Mutations at a nanobody interface with a Micrococcales STAS domain protein

An aspartate in a loop, just ahead of a helix that begins with a pair of serines, marked the site on the target, a STAS domain-containing protein from Micrococcales. Nearby lay another acidic loop, an arginine and a nonpolar helical surface. All structures and binding outcomes described here were computed, and none was measured.

The target sequence was: MRHDQSPGTPPEGEGSVVLFLTSSRARLVLSGEIDVTLRGEIGEAMDEALEASLPIEIDTRGVTFMDSSGVSMLARLSARAPDRLQLIDPPEQVRFLLDLTRIGQLVDIVEADPGFPFDPDPDPGVPAGGVDRAAD

The starting nanobody (VHH), numbered sequentially along its chain, was: EVQLVESGGGVVQPGGSLRLSCAASGFPFFISIMSWVRQAPGKGPEWVSSIDGLSGKALYADSVKGRFTISRDNSKNTLYLQMNSLRPEDTALYYCAKESIFTGGYDYSSQGTLVTVSS

Folding the sequences together gives this model.
């Protein structure tokens, strides 16, 4: 029996944040452990999403853990986004934190992915919001 | 209403150790991100370390990694900084700060305690 994972599985560095943009929506896809060690990556993704000035969806289906820094990201996005954030099917741990901090009152939770139209237009390094609108 | 009161500063020789404490009140400490910040004479503020109340994960400035340990006791609403292998360049006013969940900046800071490392 192998038990070399002493205080648990490898926690840091396993989380990720990826931003997807279309002409009409921005989606941040969160996976793994969303914690303070991702602060730089999260900040960059947040700034880019806000710069697009589009409705922001947060796909939390792949999140395995979120700490106070992750909840802070949701709160800060909620305060600055043009529309209420939509959180796609957050796991129970995230739902608990949203209730505990009362950030759940600032977001809309959706239980199923409504679909995300991928923009077929290539992205030649133009800032979000180029001619890639109305992708479907 | 929010109060952050630090203690434990003093004069110590190079290679010595000090432990700083910061007693917190007036907010839900256990969900907070708490930081230590220092300001050396003639320089601007420098972030030293942060610790998340929920995950317990800590971050450190490169200049203090391996020498300083941040910790917290949520049952006592207290933040700590164990400083080992102190160097003269660690001389600074050290203060604790609470991060705002809504802005990411510090919404409250303590007055500071002086740490002097000199031979």
């Amino acid at each position: 029996m192998r038990h070399d994972q002493s205080p648990g599985t490898p926690p840091e560095g396993e989380g990720s944040v990826v931003l997807f943009l279309t002409s009409s929506r921005a989606r941040l896809v969160l996976s793994g452990e969303i914690d303070v060690t991702l602060r730089g990556e999260i900040g960059e993704a947040m700034d880019e999403a806000l710069e697009a000035s589009l409705p922001i969806e947060i796909d939390t289906r792949g999140v395995t853990f979120m700490d106070s820094s992750g909840v802070s990201m949701l709160a800060r996005l909620s305060a600055r986004a043009p529309d209420r954030l939509q959180l796609i099917d957050p796991p129970e741990q995230v739902r608990f934190l949203l209730d505990l901090t009362r950030i759940g009152q600032l977001v809309d939770i959706v239980e199923a992915d409504p679909g995300f139209p991928f923009d077929p237009d290539p992205d030649p390094g133009v800032p979000a919001g180029g001619v890639d609108r109305a992708a479907d | 209403e929010v109060q952050l009161v630090e203690s434990g500063g003093g004069v110590v020789q190079p290679g010595g150790s000090l432990r700083l404490s910061c007693a917190a009140s007036g907010f839900p400490f256990f969900i907070s991100i708490m930081s230590w910040v220092r300001q050396a004479p003639g320089k601007g503020p420098e972030w030293v370390s942060s610790i998340d109340g929920l995950s317990g994960k800590a971050l450190y400035a490169d200049s203090v990694k391996g020498r300083f340990t941040i910790s917290r006791d949520n049952s006592k609403n207290t933040l700590y900084l164990q400083m080992n292998s102190l160097r003269p360049e660690d001389t600074a006013l050290y203060y604790c700060a609470k991060e705002s969940i809504f802005t990411g900046g510090y919404d409250y800071s303590s007055q500071g305690t002086l740490v002097t490392v000199s031979s």

In the starting model, binder Asp52 sat close to target Asp67 and hydrogen-bonded to the backbone of target Ser68 and Ser69. Salt bridges joined binder Glu99 to target Arg39, and binder Lys57 to target Glu33 and Asp35. Binder Phe30, Ile101 and Phe102 rested on the helices. Each step altered the best design so far, called the baseline.

The first step, E99Q, was predicted to diminish binding. Glutamine is about the size of glutamate but uncharged, and it kept no lasting contact in place of the salt bridge to target Arg39. Binder Ile101 also left target Val71. The missing charge was the likely cause, and the baseline stood.

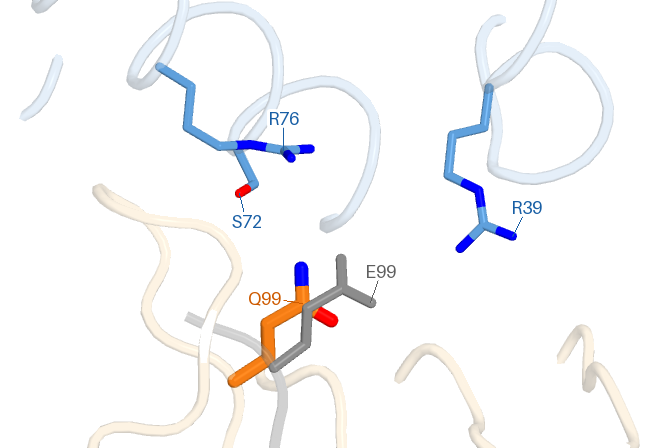
E99Q beside target Arg39, Ser72 and Arg76, with the old side chain in gray, the new one in orange and target residues in blue. Only one of the repeated predictions is pictured each time, with dashes for its possible hydrogen bonds; the text follows the consensus of the predictions, so the two can differ.

D52S came out far behind in the prediction. Serine relieved the like-charge pairing with target Asp67 and hydrogen-bonded to it, but gave up the bonds to the backbone of target Ser68 and Ser69. Backbone amides at the start of a helix are good partners for a carboxylate, which probably outweighed the repulsion.

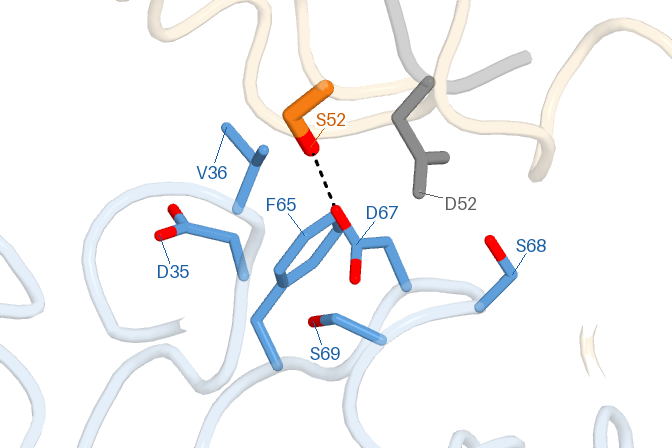
D52S with target Val36, Asp67, Ser68 and Ser69.

With K57R, predicted binding was reduced. Arginine made the same salt bridges to target Glu33 and Asp35 as lysine, and binder Ile101 gained a contact with target Ile103. The contacts did not explain the loss, and lysine stayed.

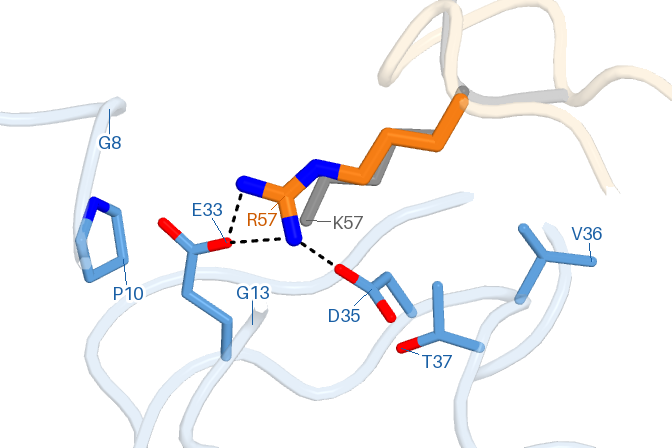
K57R near target Glu33, Asp35 and Thr37.

I31L was predicted to boost binding and became the baseline. The residue kept its backbone hydrogen bond to target Ser68 and now also lay against target Leu100 and Thr101, while binder Ile101 reached target Ile103. Leucine branches farther from the backbone than isoleucine, which may have suited this largely nonpolar patch.

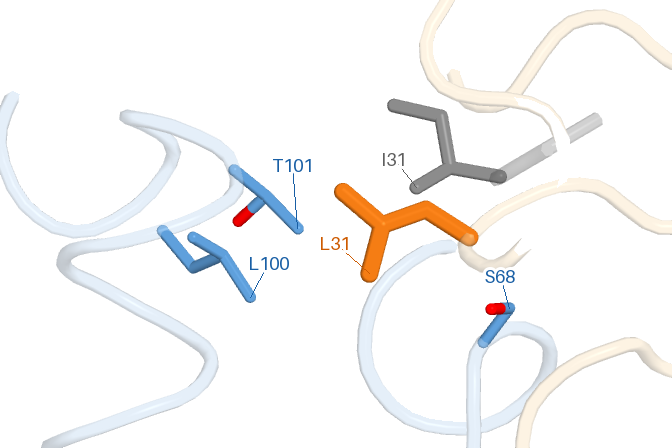
I31L with target Ser68, Leu100 and Thr101.

At the same position, L31T came out behind the new baseline in the prediction. Threonine preserved the backbone bond to target Ser68 and still touched target Leu100, but fell short of target Thr101, which binder Ile101 contacted instead. A shorter, more polar side chain presumably covered the patch less well.

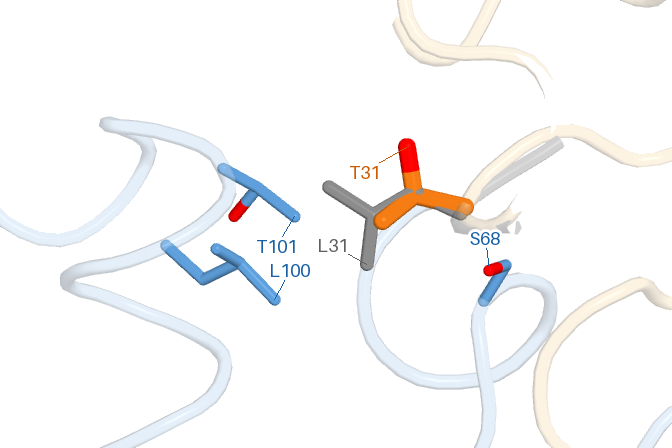
L31T with target Ser68, Leu100 and Thr101.

D52L sharply reduced predicted binding. The variant could not be placed reliably on the target, so its contacts were unknown. Leucine resembles aspartate in outline, but its side chain cannot accept hydrogen bonds from the backbone of target Ser68 and Ser69, a plausible reason for the loss.

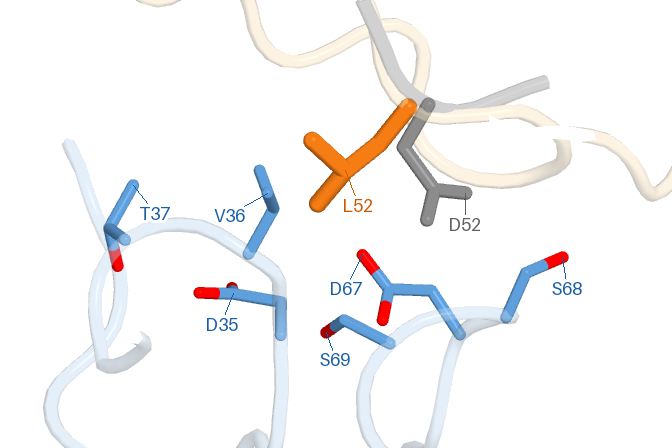
D52L laid onto the baseline pose, near target Asp67, Ser68 and Ser69.

The charge reversal D52K was predicted to diminish binding greatly, and it too gave no dependable arrangement of the complex. Lysine might have been expected to pair with target Asp67. The result suggested that a fit to the neighboring target backbone mattered more than a complementary charge.

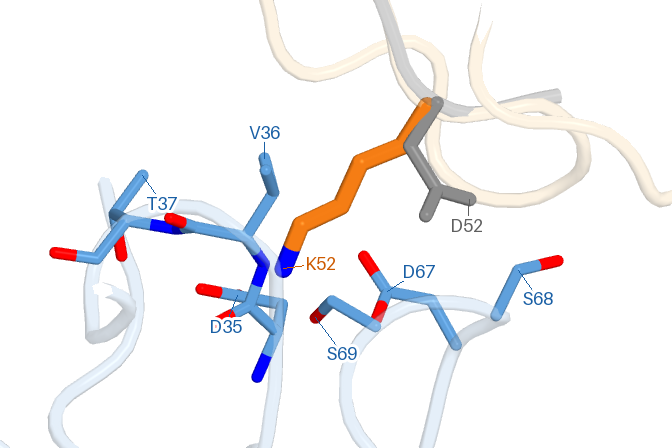
D52K laid onto the baseline pose, near target Asp35, Asp67 and Ser69.

F30V left predicted binding essentially unchanged and was not carried forward. The phenylalanine ring had leaned on target Leu100, whereas valine found no consistent partner. Contact with target Thr101 passed from binder Leu31 to binder Ile101. The ring therefore appeared to contribute little.

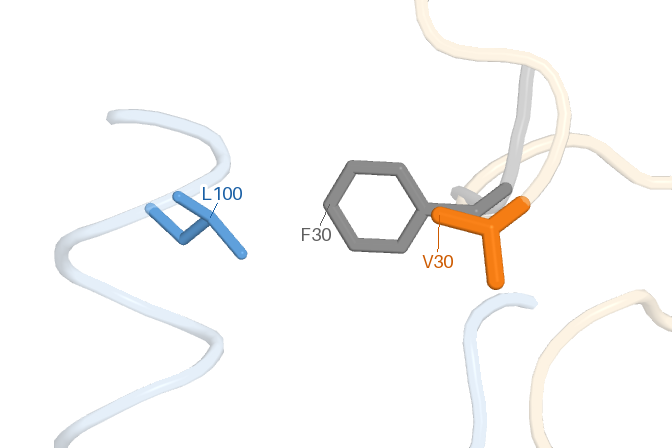
F30V beside target Leu100.

In the next step, L59E fell behind in the prediction. Glutamate touched target Val36 as leucine had, while binder Leu31 lost target Thr101 and binder Ile101 moved from target Ile103 to Thr101. A carboxylate was probably a poor match for a nonpolar valine in an already acidic loop.

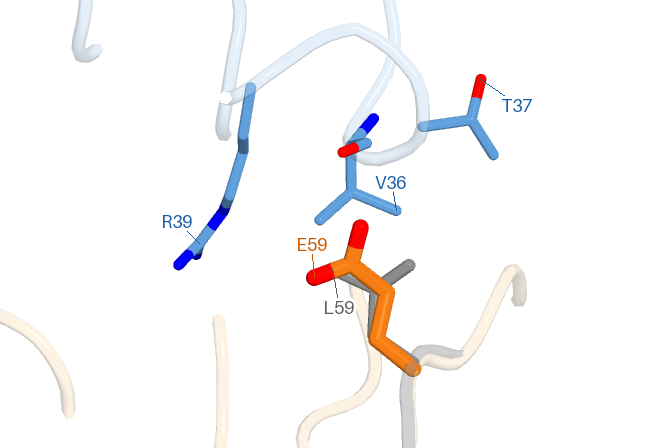
L59E near target Val36, Thr37 and Arg39.

Predicted binding was improved by F102W, which joined I31L in the baseline. Tryptophan met the same target residues as phenylalanine: Ala75, Ile103 and Leu106. Binder Ile101 exchanged target Ile103 for Ala75, and binder Leu31 lost target Thr101. The larger ring may have covered the nonpolar surface more fully, although the contacts alone did not establish this.

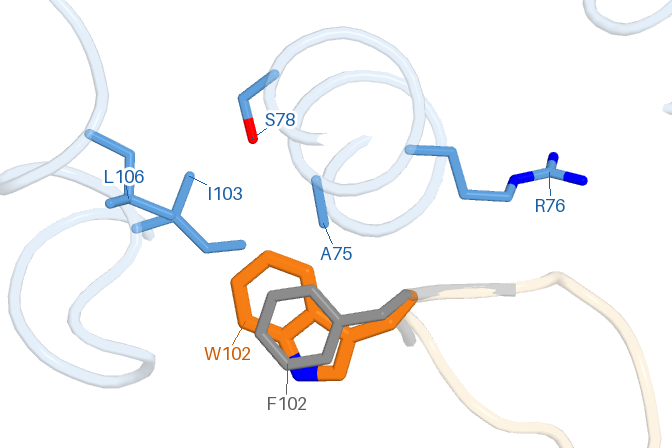
F102W with target Ala75, Ile103 and Leu106.

E99T came out far behind in the prediction, with no trustworthy placement of the nanobody. Threonine has neither the charge nor the reach that let glutamate pair with target Arg39. Together with E99Q, this pointed to the salt bridge as an important part of the interface.

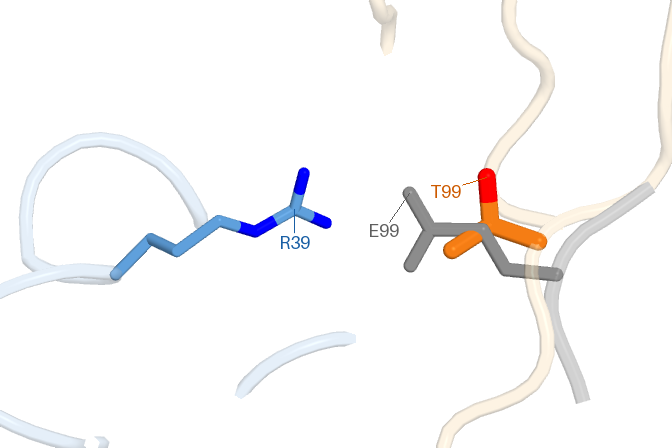
E99T laid onto the baseline pose, beside target Arg39.

S55H came out ahead in the prediction and was added to the baseline. Serine had touched target Phe65 and Asp67 and hydrogen-bonded to the latter. Histidine stayed against Phe65 and bonded to Asp67 through its own backbone. Elsewhere, binder Ser50 gained a hydrogen bond to target Arg39, and binder Asp52 gained contact with target Asp35 and a bond to the backbone of target Val36, while binder Leu54 left target Leu97. The benefit may have come from setting a ring against target Phe65, from a closer seating of the loop, or both.

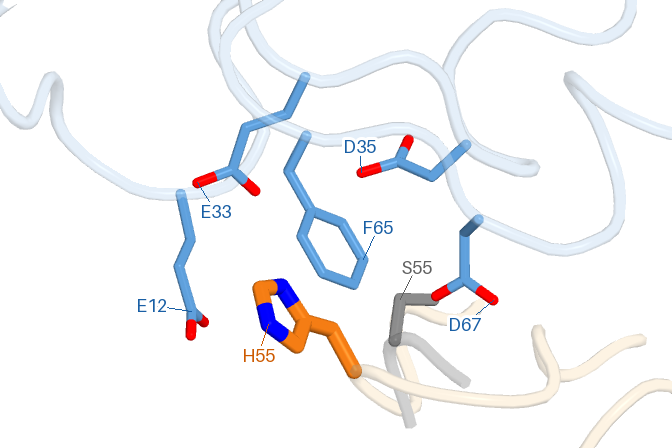
S55H near target Asp35, Phe65 and Asp67.

D52G caused a large drop in predicted binding. Aspartate had by now been bonding to the backbone of target Val36, Ser68 and Ser69, whereas glycine only grazed target Val36 and Asp67. Binder Gly53 and Leu54 also lost their backbone bonds to target Asp67, suggesting that the aspartate side chain helped to position its neighbors.

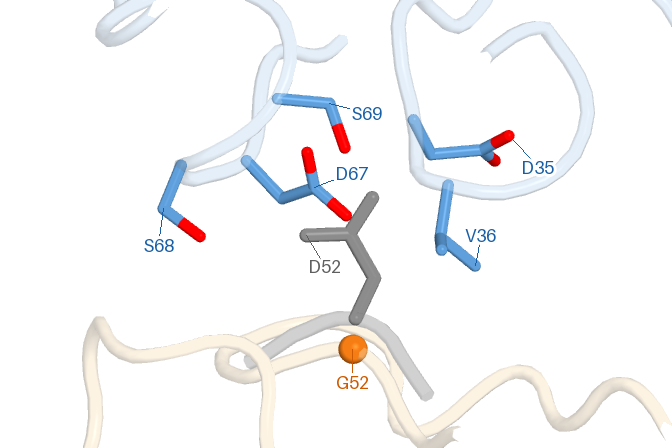
D52G with target Val36, Asp67, Ser68 and Ser69.

D52W was predicted to diminish binding severely, and no credible complex emerged. The bulky indole probably could not fit where aspartate had nestled among target Asp35, Val36 and Asp67. Like the other replacements at this position, it also lacked the carboxylate that engaged the target backbone.

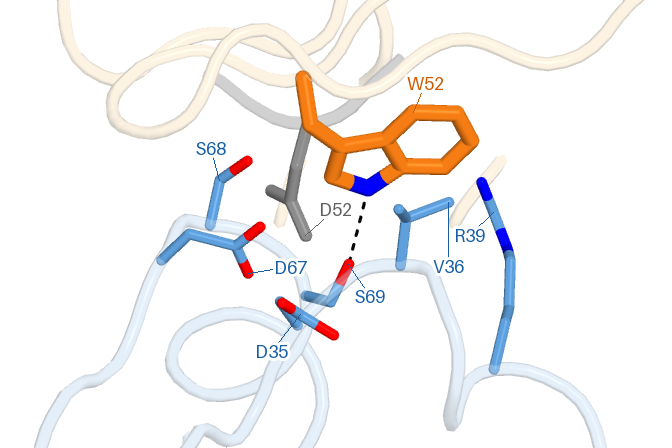
D52W laid onto the baseline pose, near target Asp35, Val36 and Asp67.

With I101M, predicted binding was about the same, and isoleucine was retained. Methionine reproduced both the backbone hydrogen bond to target Ser72 and the packing against target Ser72 and Ala75. A bond made through the main chain can survive a side-chain swap, which may explain the tolerance.

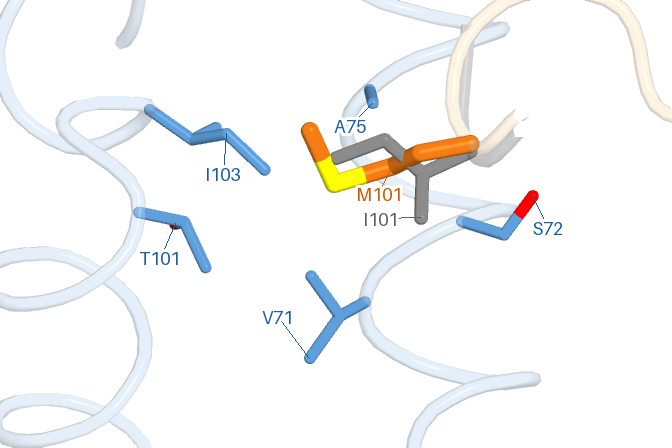
I101M near target Val71, Ser72 and Ala75.

L31Q greatly reduced predicted binding and left the nanobody's position uncertain. Leucine had supplied a backbone bond to target Ser68 and a nonpolar contact with target Leu100. A polar amide was probably ill suited to that surface, consistent with the smaller loss seen for threonine.

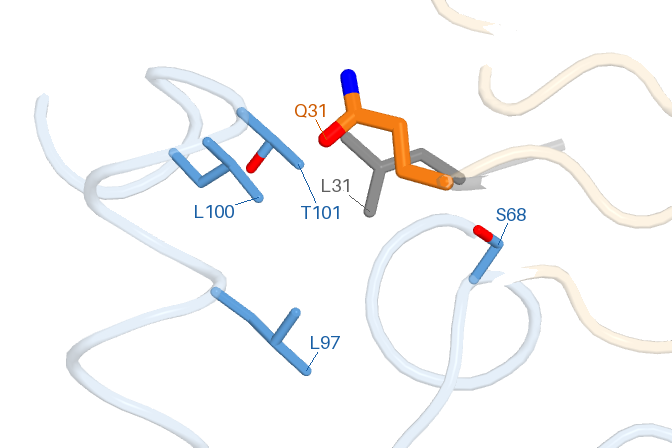
L31Q laid onto the baseline pose, near target Ser68, Leu97 and Leu100.

G53L fell far behind the baseline in the prediction. Glycine's backbone bond to target Asp67 disappeared, leucine found no stable partner, and the nanobody moved on the target. Binder Asp52 lost its hold on target Asp35 and Val36. New contacts from binder Ile33 to target Val36 and from binder Thr103 to target Arg76 did not compensate. The loop probably needed glycine's small size or its conformational freedom.

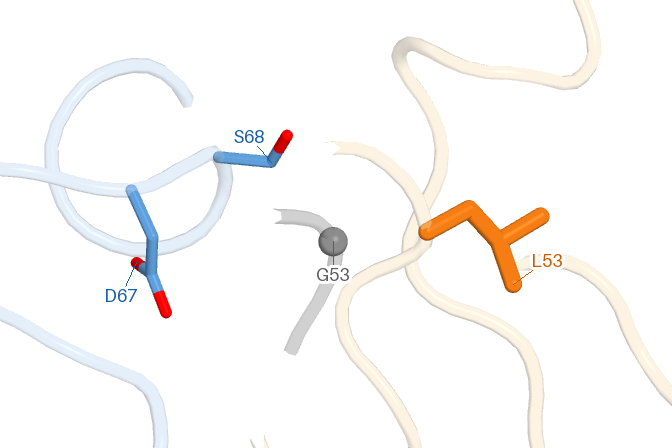
G53L beside target Asp67 and Ser68.

The best design overall carried I31L, S55H and F102W. Its predicted binding was greatly improved over the start, and its interface was modelled with confidence.

Its sequence was: EVQLVESGGGVVQPGGSLRLSCAASGFPFFLSIMSWVRQAPGKGPEWVSSIDGLHGKALYADSVKGRFTISRDNSKNTLYLQMNSLRPEDTALYYCAKESIWTGGYDYSSQGTLVTVSS

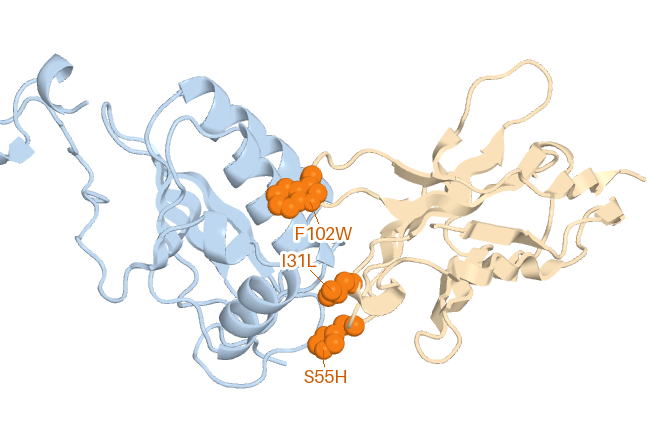
The final complex, with the target in pale blue, the binder in pale orange and the side chains changed by I31L, S55H and F102W as orange spheres.

Above all, the predictions favored an aspartate at binder position 52, hydrogen-bonded to the backbone of target Val36, Ser68 and Ser69 despite the like charge of target Asp67. They also favored glycine at binder position 53 and a glutamate at 99 to pair with target Arg39. Around this polar core, they preferred binder Leu31 against target Leu100, binder His55 against target Phe65, and binder Trp102 against target Ala75 and Leu106. Lysine was preferred to arginine at binder position 57 for no evident reason, while positions 30 and 101 each tolerated the one nonpolar alternative tried. The binder changes to avoid, according to the predictions, were replacing Asp52, adding bulk at 53, removing the charge at 99, placing a polar side chain at 31 and introducing an acid at 59.